# Engineering a nanobody against a DUF192 protein

The target is a DUF192 domain-containing protein from an unclassified Desulfotomaculum, possibly represented here by just one domain. Its binding site consists of strands and adjoining loops that mix hydrophobic and charged side chains.

Target sequence: MYYLLIDPAKKTVLAENLQIASNPLQRMSGLLGKNYLPYGEGLLLVPCNSIHTFFMRFPIDILFLDRFYKVLRIVENLQPYRLALHLKAFQTVELPAGTVCKLNTEVGSNLTLLKN

The binder is a 126-residue nanobody that starts as: QVQLQESGGGLVQAGGSLRLSCAASGNVSSINYMGWYRQAPGKERELVASITDIGITNYADSVKGRFTISRDNAKNTVYLQMNSLKPEDTAVYYCAAGVVRRPSSSSLDYEISDYWGQGTQVTVSS

Folding the sequences together gives this model.
């Protein structure tokens, strides 16, 4: 099932085909095995306060969110073979590298999900 | 093409409660989220609470634990239950609806449009 991830205040759409990885296997798999992440796609890992990019083949943008989809930390253009975390995060969004810069997403932004 | 009709505002003593309603009509199937904003004299309009088509809610920090947003999907109506009201909650409360549209099936460009109600006055006396 796919969702829209939006920022209502900025009137931006961060992902039009957001998948949710909520079971342990989905969270562990993440984006592994992919050669790229197309613009408009994304992955929400829940629960999740940390991610790694070991064995990934492309960089990504990372949003660490609280339970209410508030952006707590942003890591832009996280390269393969890296770690990122935010201990207060409840969930984490992975987006194509450059999404945050293009849409000017900021720490403190209140995001939400809609049906697609 | 979305019309919003608000009701339930009024005068109430501090500590009291009010329930606001907002009924949507027109192209209601296109609405992706609804919510309440408020504007006190001399201040900017601020989000109070919102609810999406999948039931995700969001609240301003100043009202969390006191206000509750809910939606009746069959009636396309949202409610704001306001408990433990304070003089600082005095404002005009506006219902808003958000519509997210893709102009064509081959386009990745989305448009987010807001529709607004006329506003209803909530006054909390000390």
């Amino acid at each position: 099932m796919y969702y829209l991830l939006i920022d209502p205040a900025k009137k931006t759409v961060l992902a039009e085909n957001l998948q949710i990885a909520s079971n342990p296997l989905q969270r562990m798999s993440g984006l592994l095995g992919k050669n790229y992440l197309p613009y408009g796609e994304g992955l929400l890992l829940v629960p999740c306060n940390s991610i790694h990019t070991f064995f990934m083949r492309f960089p990504i943008d990372i949003l660490f969110l609280d339970r209410f989809y508030k952006v707590l930390r942003i890591v832009e253009n996280l390269q393969p073979y890296r770690l990122a975390l935010h201990l207060k995060a409840f969930q984490t969004v992975e987006l194509p590298a450059g999404t945050v810069c293009k849409l000017n997403t900021e720490v403190g932004s209140n995001l939400t999900l809609l049906k697609n | 093409q979305v019309q919003l009709q608000e009701s339930g505002g009024g005068l109430v003593q501090a500590g009291g409660s009010l329930r606001l309603s907002c009924a949507a009509s027109g192209n209601v199937s296109s609405i992706n989220y609804m919510g309440w904003y408020r504007q006190a004299p001399g201040k900017e309009r601020e989000l109070v609470a919102s609810i999406t088509d999948i039931g995700i809610t969001n609240y301003a920090d100043s009202v969390k634990g006191r206000f509750t947003i809910s939606r009746d999907n069959a009636k396309n109506t949202v409610y704001l239950q306001m408990n433990s009201l304070k003089p600082e909650d005095t404002a005009v409360y506006y219902c808003a609806a958000g519509v997210v549209r893709r102009p064509s099936s081959s386009s990745l460009d989305y448009e987010i449009s807001d529709y607004w109600g006329q506003g209803t006055q909530v006054t909390v006396s000390s």

All structures and binding effects are computed rather than measured, and may be mistaken. Residues are numbered sequentially along each chain, not by an antibody scheme. Each mutant is made from the best design so far and compared with it.

## 1. N58R

Consider N58R, in CDR2: relative to the starting design, predicted affinity is raised. The asparagine only grazes target F68, N110 and L111. Arginine rests against N110 and hydrogen bonds to the backbone of F68 and L111, which plausibly outweighs the contact lost between binder I112 and target V13. N58R is carried forward.

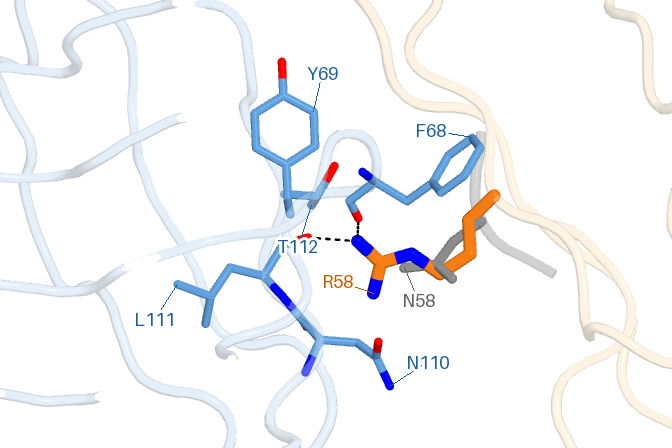
N58R near target F68, N110 and L111, with the old side chain gray, the new one orange and target residues blue. Dashes in these pictures mark polar contacts in a single prediction; the text counts only contacts that most of the models share.

## 2. T52A

Were the binder to take on T52A, the predicted result would be a loss of binding. This CDR2 threonine lies against target T112 and L114 and hydrogen bonds to the backbone of L113. Alanine hardly reaches that strand, suggesting that the position needs more bulk. Binder R58 also loses its bond to target F68. T52 stays.

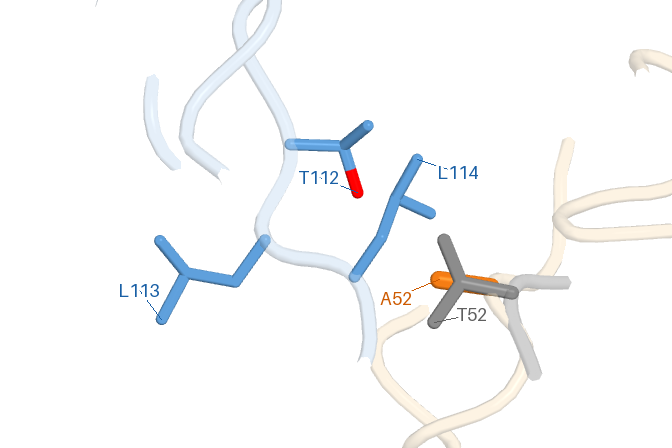
T52A beside target T112, L113 and L114.

## 3. Y33G

With Y33G, predicted affinity is greatly diminished. The CDR1 tyrosine covers target I6 and L114, aliphatic residues well suited to an aromatic ring. Glycine presumably leaves them uncovered, although the mutant cannot be placed reliably on the target. Y33 is kept.

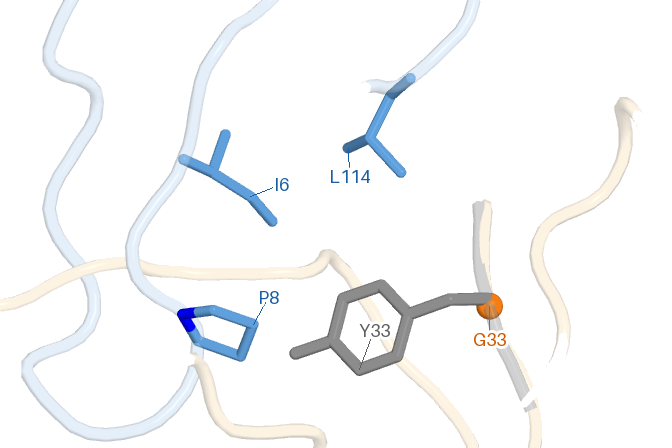
Y33G laid onto the earlier design's pose, near target I6, P8 and L114.

## 4. S107P

In this mutant, S107P renders the modelled binder stickier toward the target. The CDR3 serine has no lasting contact, whereas proline meets the ring of target Y39. Neighbouring binder L108 gains contact with target V13, L14 and A15, though binder V100 leaves target L114. Proline restricts the backbone and may hold the loop in a shape that presents L108 well. S107P is carried forward with N58R.

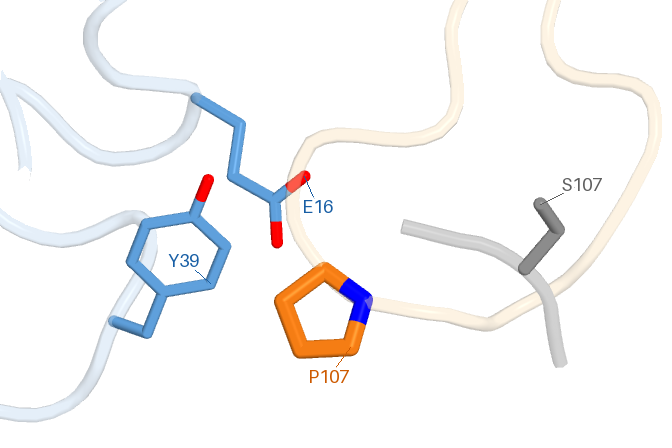
S107P near target E16 and Y39, with the old binder laid onto the new pose.

## 5. I56A

From what the model says, I56A likely diminishes binding sharply. The CDR2 isoleucine sits against target Y69 and L113, and alanine here holds neither. Binder T52 also loses its hydrogen bond, while binder P107 and L108 part from target Y39 and L14, respectively. Losing this hydrophobic support appears to loosen the wider interface. The mutant is set aside.

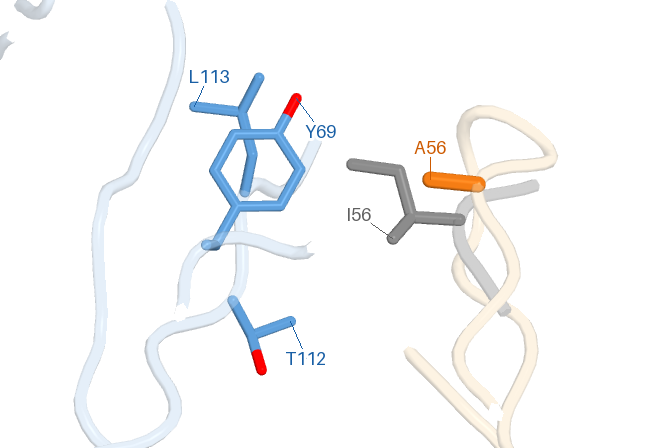
I56A beside target Y69, T112 and L113.

## 6. I56A+R102E+D114P

Consider I56A+R102E+D114P: predicted affinity is much lowered. Before mutation, binder I56 contacts target Y69 and L113, and in CDR3, R102 and D114 form salt bridges with target E16 and K11. Glutamate would face a like charge, and proline cannot pair with lysine. No dependable pose emerges, and because I56A is already costly alone, the share of the other mutations is unknown. None is kept.

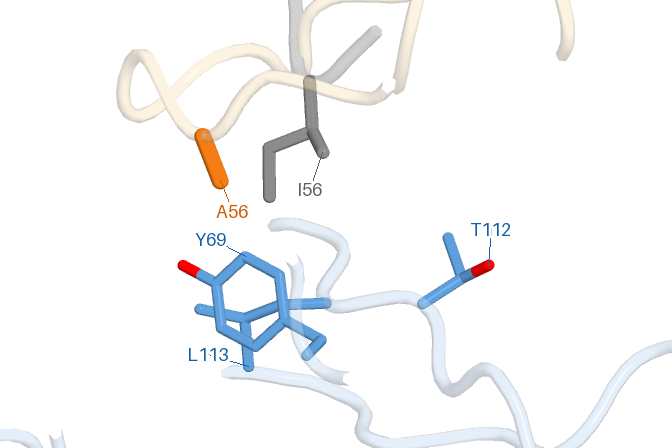
The I56A mutation of this combination, near target Y69, T112 and L113.

## 7. I54Q

Were the binder to take on I54Q, a large loss of binding would be expected. This CDR2 isoleucine nestles among target Y3, L113 and K115, but glutamine retains only K115. Nearby, binder T52 loses its contact with target T112 and its bond to L113. A polar amide seems a poor match for this largely nonpolar patch, and gains elsewhere, such as binder Y59 against target F68, do not compensate. I54 remains.

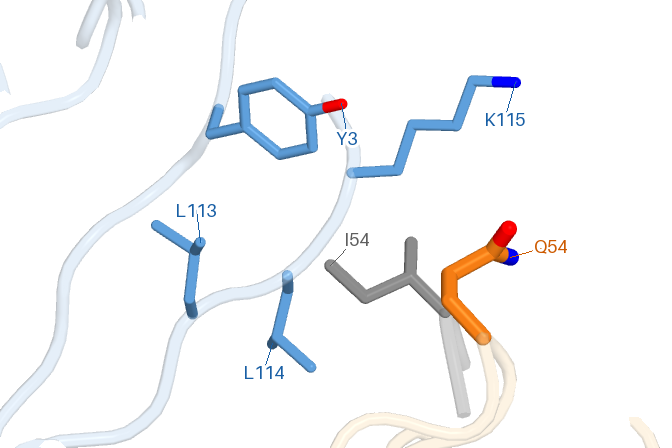
I54Q among target Y3, L113, L114 and K115.

## 8. I56A+T57L+R58N

With I56A+T57L+R58N, predicted affinity improves over the best design so far. Binder A56 gives up target L113 but now keeps Y69. Binder L57 reaches target F68, where threonine had no stable partner, and the restored N58 makes the same backbone hydrogen bonds as arginine. Framework L47 gains target N110, while binder P107 loses target Y39.

A mutation that is damaging alone is thus accommodated among new neighbours. The CDR2 segment may settle differently as a unit, but no single change can be credited. All three are carried forward with S107P.

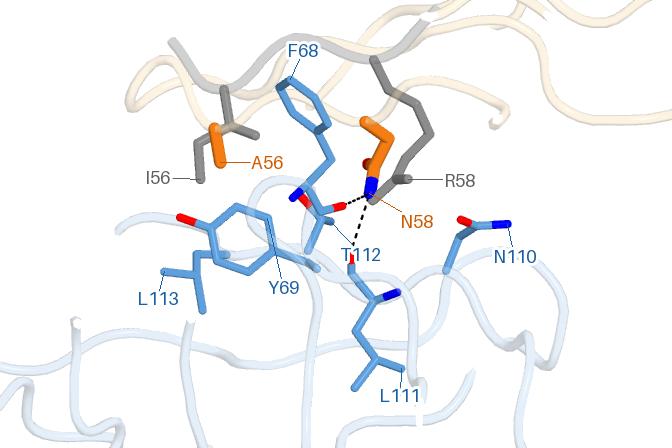
R58N and I56A near target F68, Y69, N110, L111 and L113.

## 9. T52M

In this mutant, T52M leaves the modelled binder about as sticky as before. Methionine gives up the threonine's hydrogen bond and its contact with target L114, but keeps T112 and L113 and reaches Y69. Elsewhere, binder Y110 gains a bond to target N116 while binder L57 leaves target F68. Taken with T52A, this suggests that the hydrogen bond at position 52 is replaceable when other contacts compensate. T52 is retained.

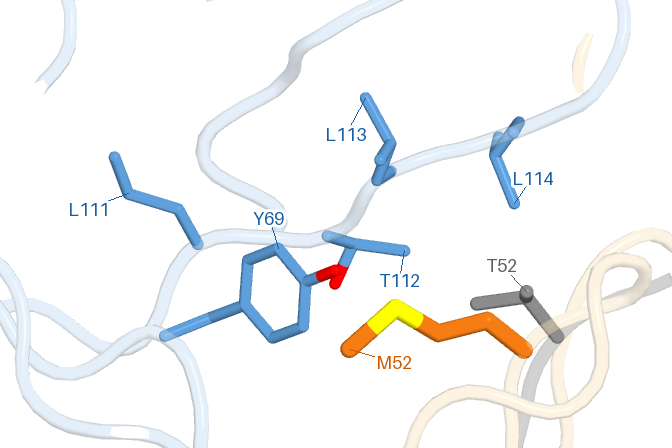
T52M beside target Y69, T112, L113 and L114.

## 10. N58I

According to the model, N58I likely diminishes binding. Isoleucine touches target N110, but its side chain cannot supply the hydrogen bonds that asparagine makes to the backbone of target F68 and L111. Both arginine and asparagine can form these bonds in suitable surroundings, so hydrogen bonding probably matters more here than size. N58 stays.

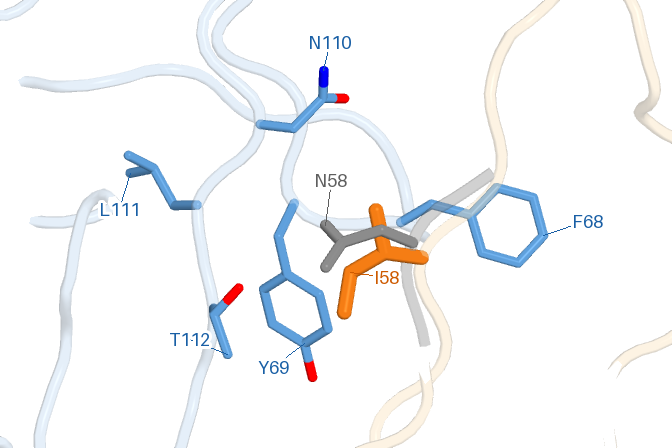
N58I near target F68, N110 and L111.

## 11. I112R

Consider I112R: computed affinity falls steeply. The CDR3 isoleucine lies against target I6 and K11, whereas arginine merely brushes P8. Binder Y33 also loses its hold on target I6, P8 and L114, despite new contacts made elsewhere by CDR3. A long cation beside target K11 may disturb the hydrophobic cluster that binder I112 and Y33 share. The mutation is dropped.

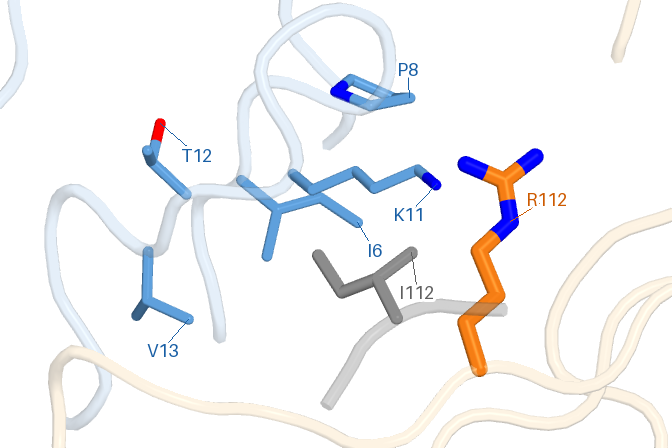
I112R near target I6, P8 and K11.

## 12. Y33A

Were the binder to take on Y33A, the predicted result would be a severe loss of binding. Tyrosine now spans target I6, P8 and L114, and the alanine mutant yields no trustworthy pose. Since alanine fails as glycine does, the missing tyrosine side chain is a likelier cause than glycine's flexibility. Y33 is again kept.

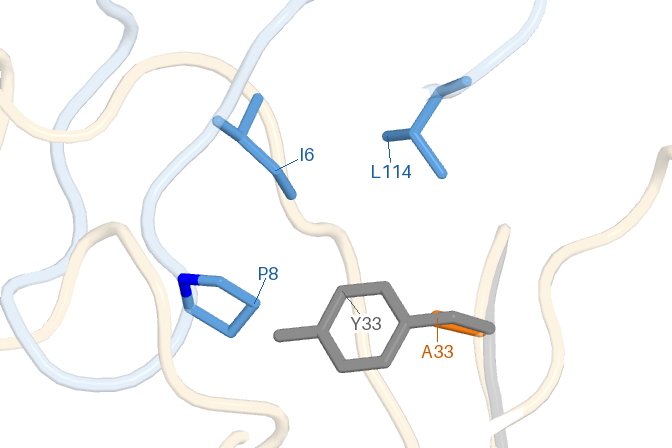
Y33A laid onto the earlier design's pose, beside target I6, P8 and L114.

## 13. T52V+L108R+D114Y

With T52V+L108R+D114Y, predicted affinity is far below that of the best design so far. Binder L108 ordinarily lies among target V13, A15, E16, Y39 and G40, a partly hydrophobic niche that may not accommodate arginine. Valine removes the hydroxyl of binder T52, and tyrosine removes the charge that pairs binder D114 with target K11. The mutant's placement is too uncertain to reveal new contacts, and the three effects cannot be separated. None is adopted.

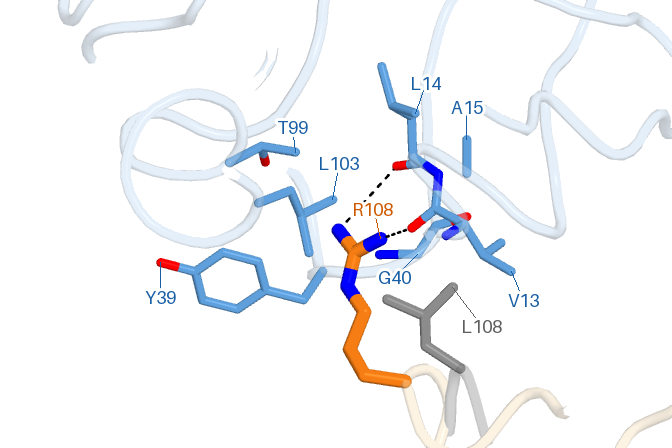
L108R among target V13, A15, Y39 and G40.

## 14. Y33R+Y59T+I112V

In this mutant, Y33R+Y59T+I112V renders the modelled binder much less sticky. Binder R33 keeps target P8 but loses I6 and L114, and binder V112 keeps target K11 but also loses I6. Binder T59 still contacts target F68, as tyrosine does. Uncovering I6 is a plausible cause, consistent with earlier mutants, though no mutation is isolated here. A new hydrogen bond from binder N58 to target T112 does not rescue the combination, which is discarded.

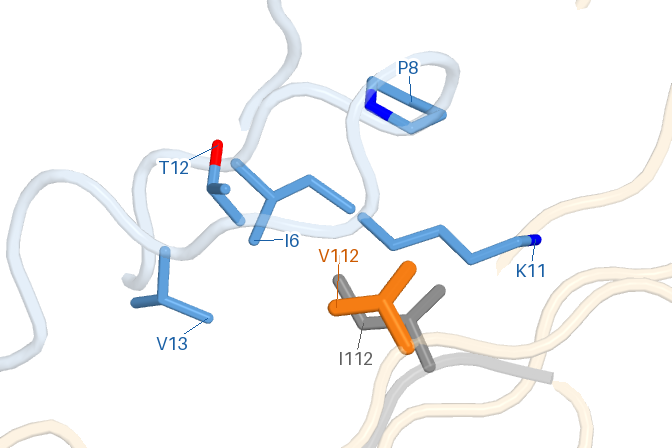
I112V near target I6, P8 and K11.

## 15. L57F

From what the model says, L57F likely weakens binding greatly. Leucine and phenylalanine both lie against target F68, so the contacts do not explain the result. L57 stays.

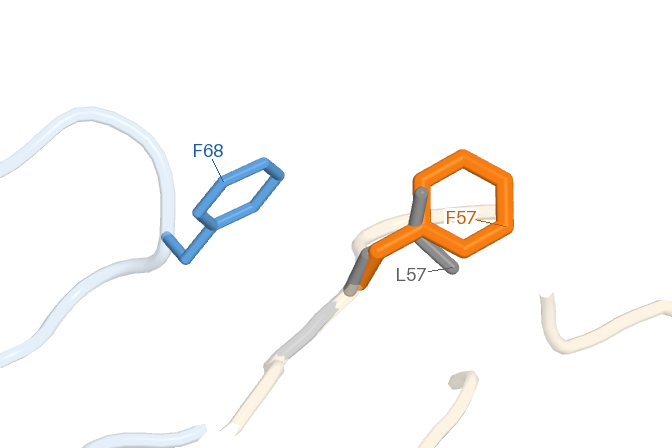
L57F beside target F68.

## 16. Y110H

Consider Y110H: predicted affinity is neither clearly raised nor lowered. At this CDR3 position, histidine preserves the tyrosine's contacts with target L4, V13 and E16 but lacks its hydrogen bond to E16. Covering the surface with a flat ring appears to matter more than that bond. The best design so far keeps Y110.

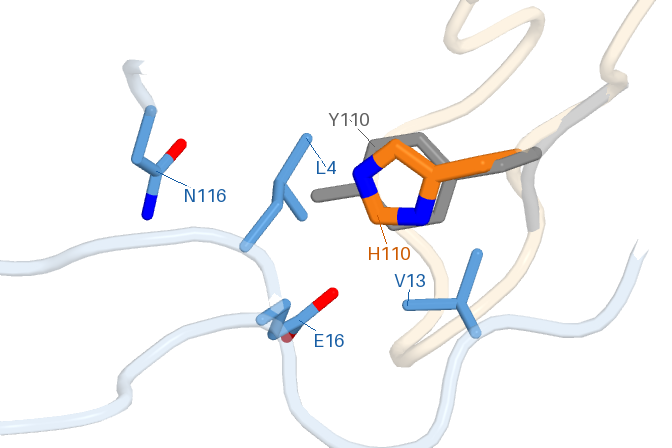
Y110H near target L4, V13, E16 and N116.

## 17. I54L+R102K+I112P

Were the binder to take on I54L+R102K+I112P, a large loss of binding would be expected. Leucine changes the branching of binder I54, which fits against target Y3 and L113 through K115. Lysine keeps the charge facing target E16 but shortens its reach, and proline constrains the backbone where binder I112 meets target I6 and K11. No reliable complex is obtained, and the loss cannot be assigned to any one mutation. The combination is not kept.

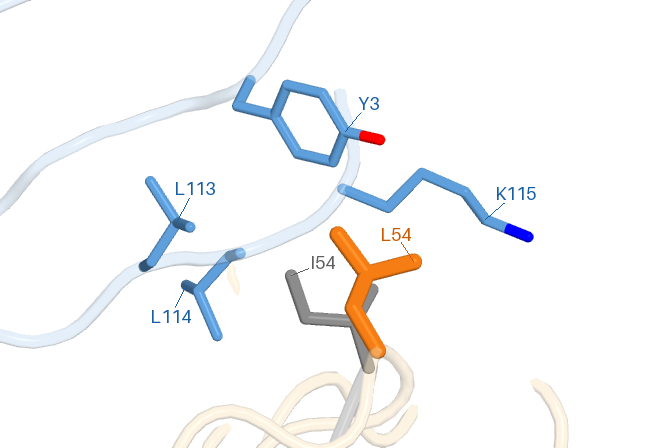
I54L among target Y3, L113, L114 and K115.

## The resulting design

The overall best is mutant 8, which differs from the start by I56A+T57L+S107P, position 58 having returned to asparagine. It is predicted to bind far better than the starting design, and its interface is modelled with confidence.

Final sequence: QVQLQESGGGLVQAGGSLRLSCAASGNVSSINYMGWYRQAPGKERELVASITDIGALNYADSVKGRFTISRDNAKNTVYLQMNSLKPEDTAVYYCAAGVVRRPSSSPLDYEISDYWGQGTQVTVSS

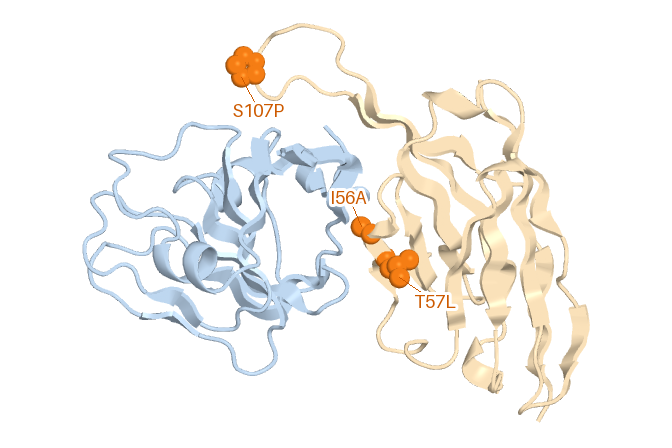
The final complex, with the target pale blue, the binder pale orange and side chains that differ from the start as orange spheres.

## What this target wants from a binder

The predictions favor hydrophobic cover for the target's strands: tyrosine at binder position 33 and isoleucine at 112 around target I6, and isoleucine at binder position 54 against target Y3 and L113. In CDR2, they favor threonine or methionine over alanine at 52, and a side chain at 58 that hydrogen bonds to the target backbone. Alanine at 56 fares well only together with L57 and N58.

In CDR3, proline is favored at 107, beside a well-seated L108, and either tyrosine or histidine serves at 110. The best design also retains salt bridges from binder R102 and D114 to target E16 and K11, although neither is tested alone.

The changes to avoid, on these predictions, are shrinking binder Y33, putting glutamine at 54 or arginine at 112, enlarging L57 to phenylalanine, making 58 nonpolar, and trimming I56 in isolation.